# Designing a nanobody against a probable Fe(2+)-trafficking protein

The target is the probable Fe(2+)-trafficking protein of Francisella tularensis subsp. holarctica.

Target sequence: MTKVFCKKYHQELDAIPFQPLPGELGKKIHNEISNKAWQAWLAHQTILINEYRLNLIEPKAKEFLKEEMYKFLFEGKEEKPEQFSEI

Starting nanobody, numbered sequentially along the chain: QVQLVESGGGLVQAGGSLRLSCAASGATSSLYVMTWFRQAPGKEREFVAAVEVETGSTTYLPSVKGRFTISRDNAKNTVYLQMSSLKPEDTAVYYCGGIELSDSDYIVGRQYWGQGTQVTVSS

Computed backbone of the complex, before any changes:
Amino acid sequence: MTKVFCKKYHQELDAIPFQPLPGELGKKIHNEISNKAWQAWLAHQTILINEYRLNLIEPKAKEFLKEEMYKFLFEGKEEKPEQFSEI
Amino acid sequence: QVQLVESGGGLVQAGGSLRLSCAASGATSSLYVMTWFRQAPGKEREFVAAVEVETGSTTYLPSVKGRFTISRDNAKNTVYLQMSSLKPEDTAVYYCGGIELSDSDYIVGRQYWGQGTQVTVSS
């Protein structure tokens, strides 16, 4: 199995088996992101679309998802647990 | 939405050849890539080959490169997996897959799978 040094998880992991998106962004993801991280992004994308009720025809929704993908894959975000909820 | 239907599986002796077909129907214009995966009993599904719809670019699992060829008939929306020099280790259910993109080229839409076709390679 081909390995890649995954930028999200900072370790060698199984690569995405083929280029996951067209173009230069797709090549970057293929070279720098593990299949594990890519599958996690796809699940997260579904959550974002549903949570924000995104209309995928709209350019703003597309830009939002592209920005969130880049952050998720390359910027090492940690999940922030909600610690307080005011009623 | 897209339907994928595989055919061409069967029993073949080691060293033999077999051609799998995957017919795609429905809203196929949104497909970015078509794939073959396989799953042997007790194992996880394993990537075999992919072809990008627009470019014809192909990718192969290293252990099948040189033995298997993925190709696409644009006119019929059909993808083939030509398998040669078959080994008992190639025994598996072979699944055709398809990945849809939105018109943005960076939002993955739906992923589609066929029902699978059995390939058995006897020694």

None of these binders was made or assayed; all structures and binding effects are computed predictions.

## Variant 1

What do Y106G and V108T do in the nanobody's CDR3?

Prediction: The variant binds worse than its parent, the starting design. T108 keeps valine's contacts with target L42 and Q45, but glycine gives up the tyrosine's packing against target K66 and M69, a plausible cost. The parent stays until a variant beats it.

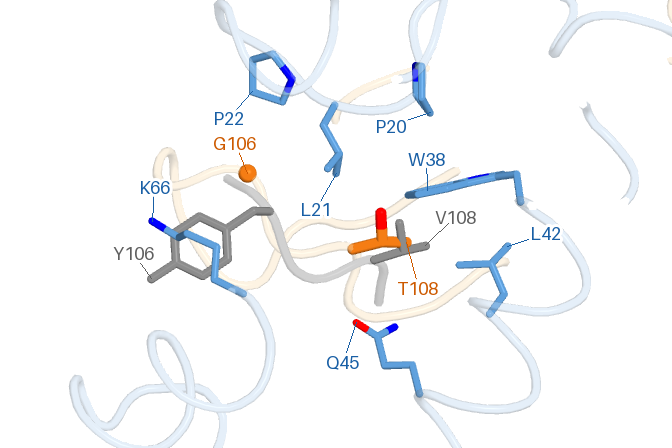
V108T and Y106G near target L42, Q45 and K66, with old side chains gray, new ones orange and target residues blue. Dashes in these pictures mark polar contacts in a single prediction; the description keeps to bonds found in a majority of the models.

## Variant 2

How does G109P in CDR3 affect binding?

Prediction: It is more likely to bind, by the model, and becomes the parent. Glycine has no lasting contact, whereas proline meets target L42 and may stiffen the loop. The pose shifts, and binder I107 gains a backbone hydrogen bond to target Q45.

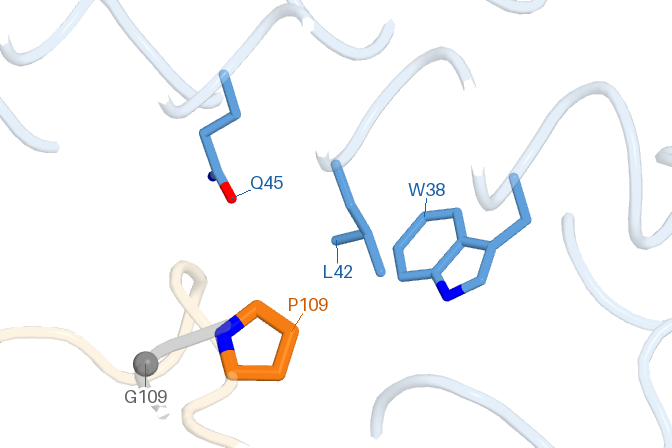
G109P with target W38, L42 and Q45.

## Variant 3

What follows from lengthening a CDR3 side chain with V108L?

Prediction: Binding is expected to be far worse. Valine lies against target Q45, I49 and L56; leucine loses I49, and binder I107 loses its bond to Q45. The larger side chain probably fits this helical surface poorly.

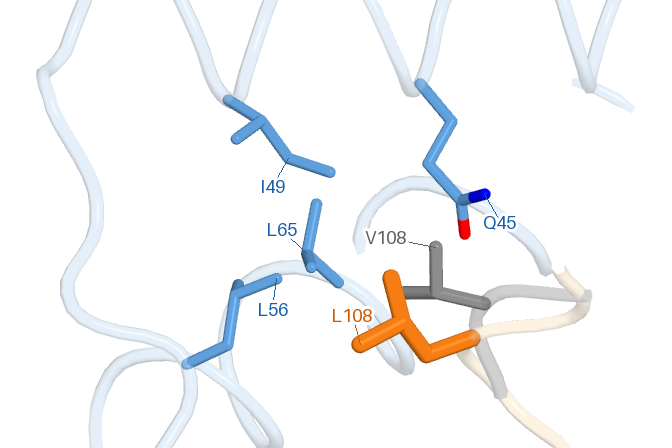
V108L with target Q45, I49, L56 and L65.

## Variant 4

How does CDR3 respond to I99L with S104Y?

Prediction: The variant binds worse in the model. L99 still touches target F18, while position 104 trades a faint contact with target K62 for packing against I57. These contacts do not explain the decline.

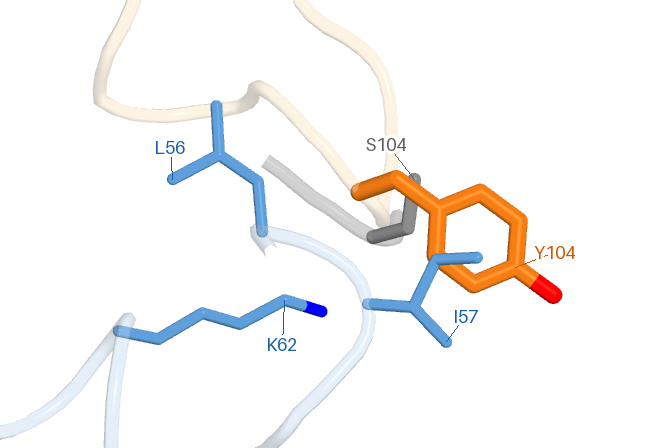
S104Y with target L56, I57 and K62.

## Variant 5

What happens with Y32R in CDR1 and Y106W in CDR3?

Prediction: The model finds binding far less likely and cannot place the nanobody reliably. The parent's Y32 hydrogen-bonds to the backbone of target Q19 and L21 and rests against P20 through P22, while Y106 only grazes L21. Losing Y32 is the likelier cause.

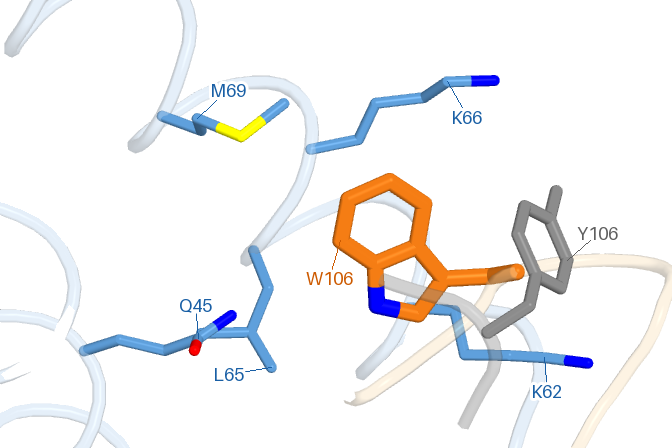
Y106W, overlaid on the parent's pose, with target K62, L65, K66 and M69.

## Variant 6

What is the effect of T35L in CDR1?

Prediction: This mutation is predicted to worsen binding. Threonine touches target F18, but leucine, though more hydrophobic, makes no stable contact here. Binder Y32 also loses target P20.

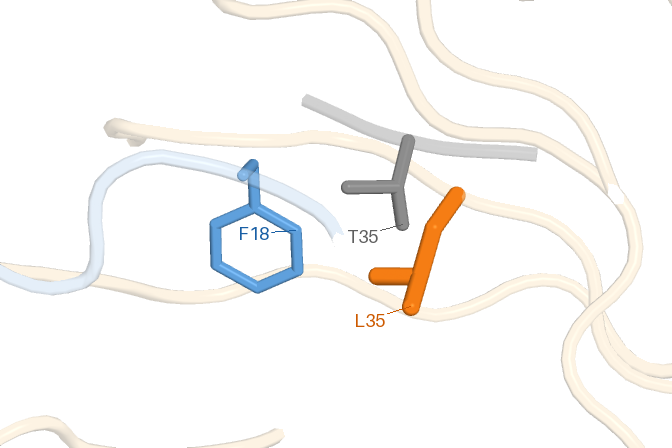
T35L beside target F18.

## Variant 7

How do D105G and V108P fare in CDR3?

Prediction: Together they are predicted to bind far worse. Position 105 has no persistent contact before or after. Proline at 108 keeps target Q45 and I49 but loses L56, and binder I107's bond to Q45 disappears. Either mutation could distort the loop.

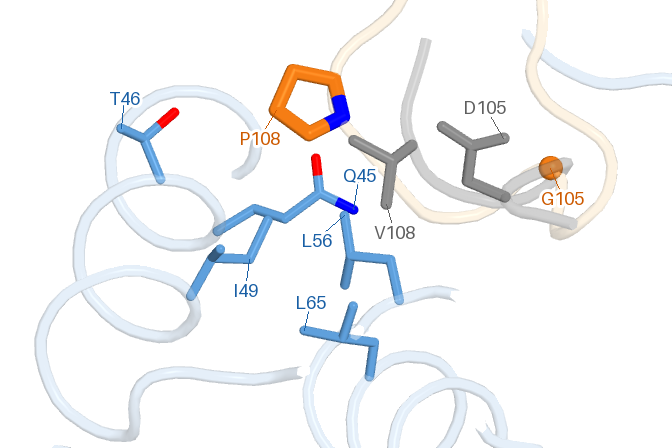
V108P and D105G with target Q45, I49 and L56.

## Variant 8

What comes of T35S in CDR1 with I107T in CDR3?

Prediction: By the model, binding is less likely. Serine loses target F18, and threonine loses isoleucine's bond to target Q45 and its packing against L65, K66 and M69. Both smaller side chains probably leave nonpolar surface uncovered.

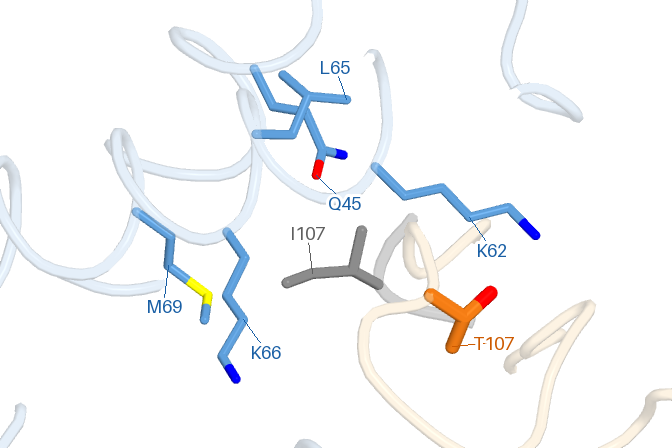
I107T with target Q45, L65, K66 and M69.

## Variant 9

What do T59R in CDR2 and I107F in CDR3 bring?

Prediction: The variant is far less likely to bind, by the model. Where threonine only skims the target, arginine hydrogen-bonds to the P17 backbone and contacts F18. Phenylalanine keeps target K66 and reaches L25, but loses Q45, L65 and M69, which may outweigh those gains.

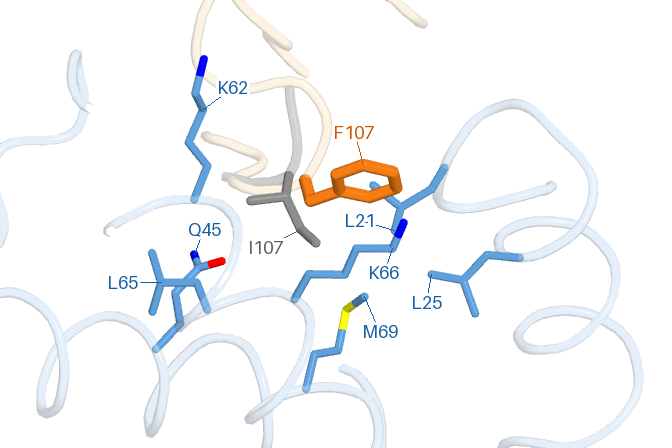
I107F with target L25, Q45, L65, K66 and M69.

## Variant 10

How does T35R in CDR1 combine with S104G in CDR3?

Prediction: Modelled binding is far worse, with no dependable pose. The parent's T35 touches target F18, while S104 hardly reaches target K62. A long, charged arginine may be hard to accommodate beside F18, though glycine could also loosen CDR3.

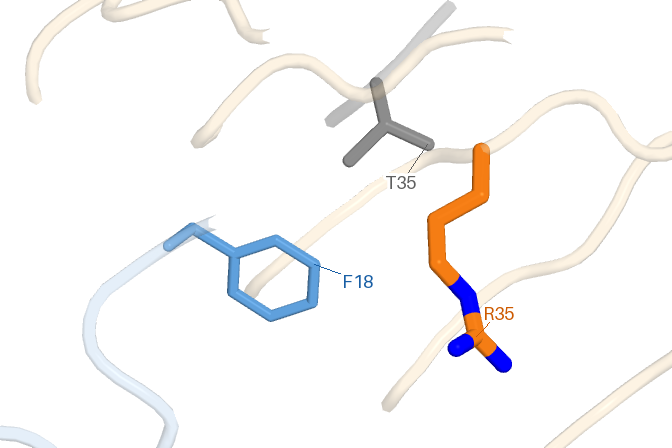
T35R beside target F18.

## Variant 11

What does one extra carbon do in the CDR3 mutation V108I?

Prediction: It is predicted to bind worse. Isoleucine keeps target L56 and reaches L65, but gives up Q45 and I49. As with leucine, the added bulk seems to suit this site less well than valine.

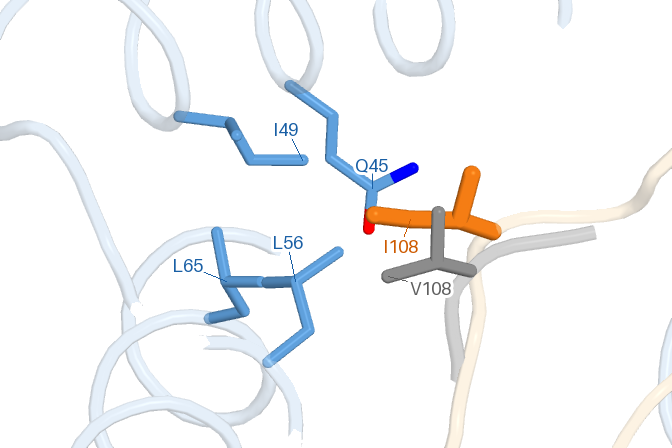
V108I with target Q45, I49, L56 and L65.

## Variant 12

What results from L101N and I107V in CDR3?

Prediction: Binding becomes far less likely in the model, and the pose is uncertain. The parent's L101 covers target L21 and P22, and I107 covers L65, K66 and M69. Polar asparagine and shorter valine may each weaken this hydrophobic packing.

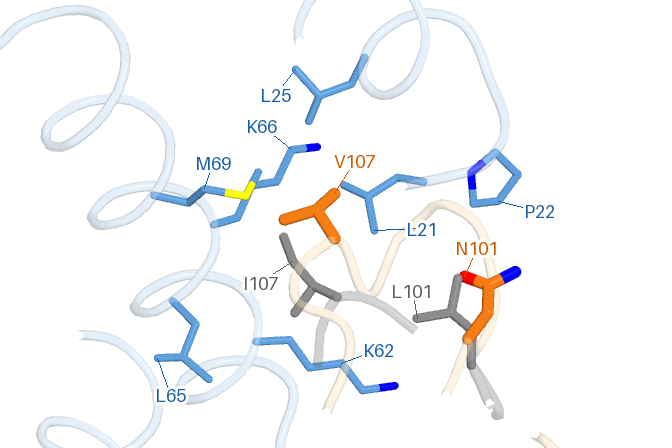
I107V and L101N with target L21, P22, L65, K66 and M69.

## Variant 13

How does the nanobody fare with Y32V in CDR1 and S104Q in CDR3?

Prediction: It is expected to bind far worse, and no trustworthy pose emerges. Valine lacks the ring and hydroxyl that tyrosine offers the target's Q19–P22 loop. That probably matters more than replacing S104, which only brushes target K62.

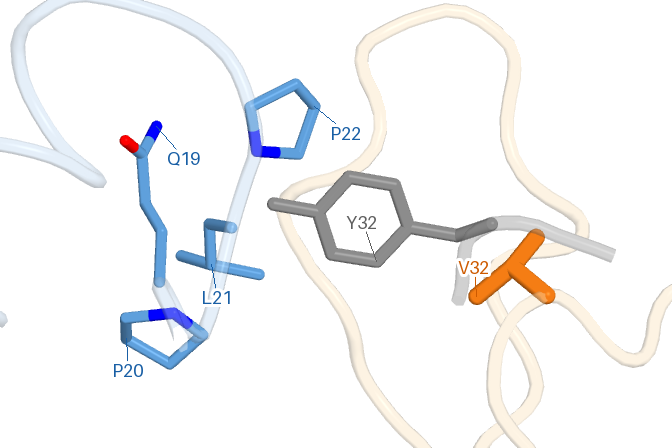
Y32V with target Q19, P20, L21 and P22.

## Variant 14

What do V33W in CDR1 and Y106R in CDR3 change?

Prediction: The variant is predicted to bind better and becomes the parent. Tryptophan keeps valine's contact with target F18 and adds a hydrogen bond to the Q19 backbone, which its ring NH can donate. Arginine lies against target P22, where tyrosine only grazed L21. Either mutation may drive the gain, which comes despite binder I107 losing its bond to Q45.

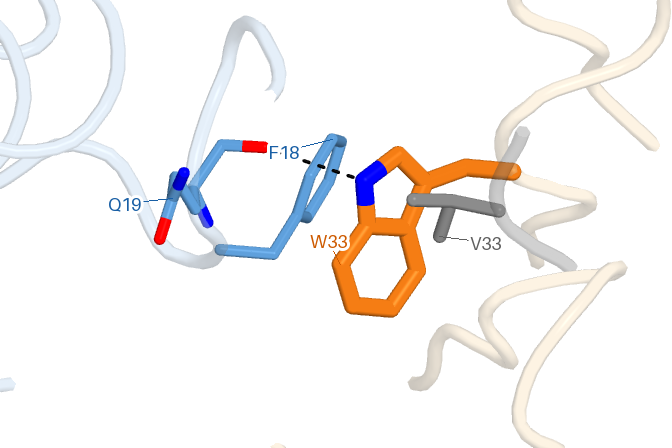
V33W with target F18 and Q19.

## Variant 15

What is the effect of I99L and P109I in CDR3?

Prediction: The model makes binding far less likely. L99 retains target F18, and I109 retains proline's contacts with target L21, W38 and L42 and its backbone bond to Q45. The contacts offer no explanation, though losing proline's rigidity might contribute.

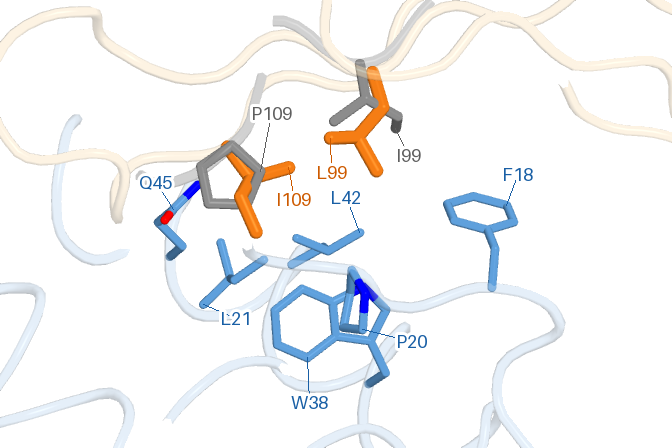
P109I and I99L with target F18, L21, W38, L42 and Q45.

## Variant 16

What happens when T35S in CDR1 accompanies I107W in CDR3?

Prediction: Expected binding is worse. Serine scarcely reaches target F18, while tryptophan keeps target K66 and adds L21. Binder Y32 loses its hydrogen bonds to target Q19 and L21, perhaps because the bulky ring crowds that loop.

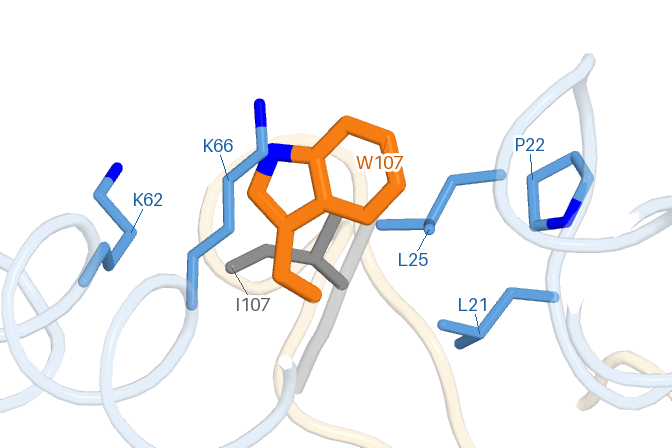
I107W with target L21, P22 and K66.

## Variant 17

What does Y32K do on its own in CDR1?

Prediction: It is predicted to bind far worse. Lysine keeps none of tyrosine's hold on target Q19, L21 and P22, and binder W33 loses its bond to Q19 too. This single mutation suggests that Y32 anchors its neighbor as well as itself.

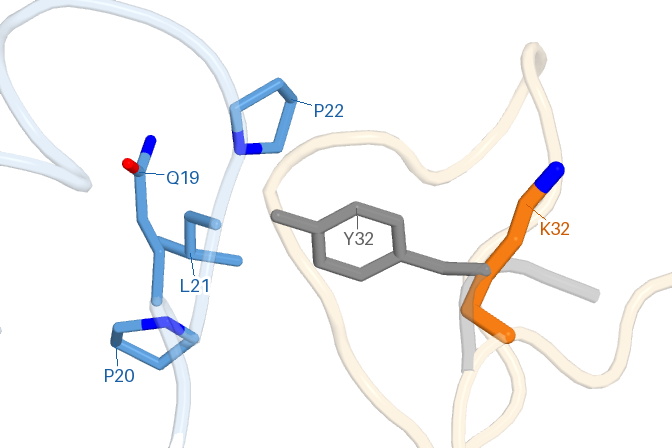
Y32K with target Q19, P20, L21 and P22.

## Variant 18

How does T35L in CDR1 fare on the present parent?

Prediction: Modelled binding is about the same, so the parent stays. This time leucine keeps threonine's contact with target F18, although binder A50 loses its own. Set beside variant 6, this suggests that leucine's fit depends on its surroundings, possibly including binder W33.

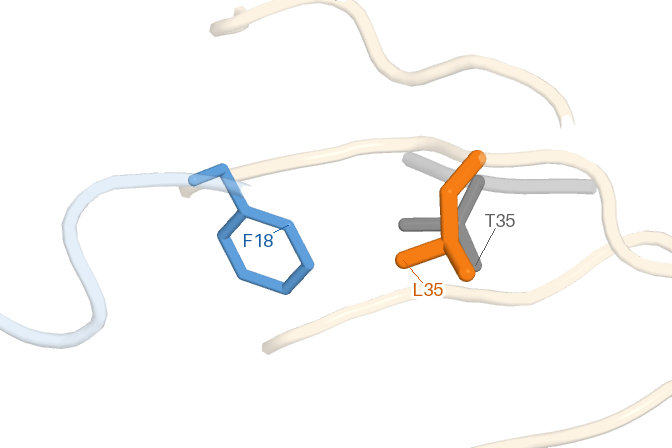
T35L next to target F18.

## Variant 19

What follows from L101R and D105A in CDR3?

Prediction: The variant is far less likely to bind, by the model, which settles on no reliable pose. The parent's L101 rests against target P22, and D105 lightly touches target K62. Arginine may suit the nonpolar proline poorly, and alanine removes a negative charge near the lysine.

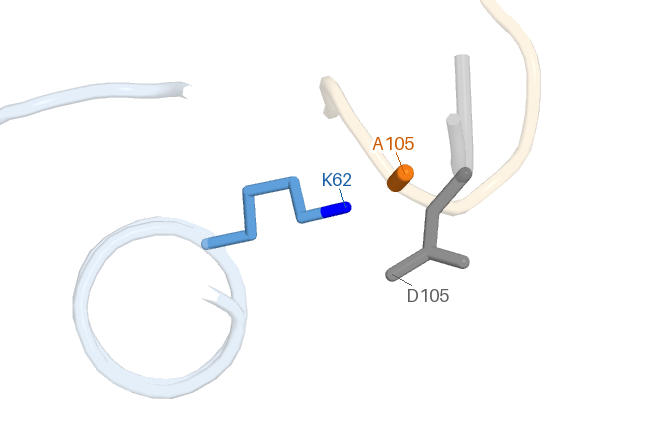
D105A, overlaid on the parent's pose, with target K62.

## What the predictions favor

The best design is variant 14, carrying V33W, Y106R and G109P. It is predicted to bind far better than the start, with a confidently modelled interface.

Final sequence: QVQLVESGGGLVQAGGSLRLSCAASGATSSLYWMTWFRQAPGKEREFVAAVEVETGSTTYLPSVKGRFTISRDNAKNTVYLQMSSLKPEDTAVYYCGGIELSDSDRIVPRQYWGQGTQVTVSS

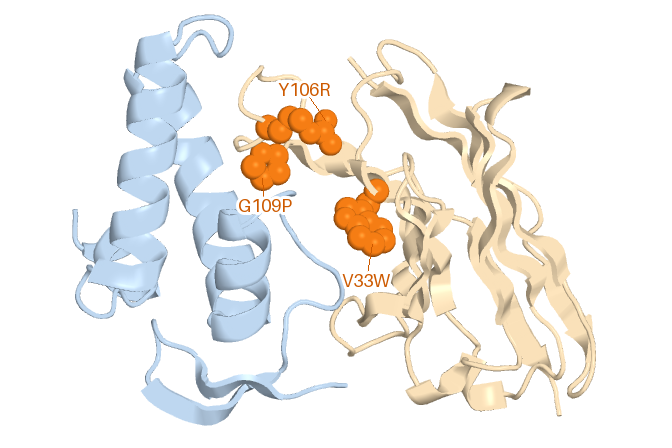
The final complex, with the target pale blue, the binder pale orange and side chains that differ from the start as orange spheres.

At the target's P17–P22 loop, the predictions favor aromatic side chains that also hydrogen-bond to the backbone: binder Y32 and W33, the latter introduced only together with R106. Binder W33, T35, F47, A50 and I99 surround target F18 with mostly nonpolar groups, while L101 and R106 cover target P22.

At the target's helices, they favor compact hydrophobic residues in CDR3: P109 against target W38 and L42, V108 against L56 and L65, and I107 against K66. Binder D103 and S104 provide polar partners for target K62.

The clearest things to avoid are replacing binder Y32 and enlarging V108; position 35 gains nothing from leucine. Polar residues at 101 and replacements for I99, I107 or P109 also look unfavorable, but that evidence comes only from paired mutations.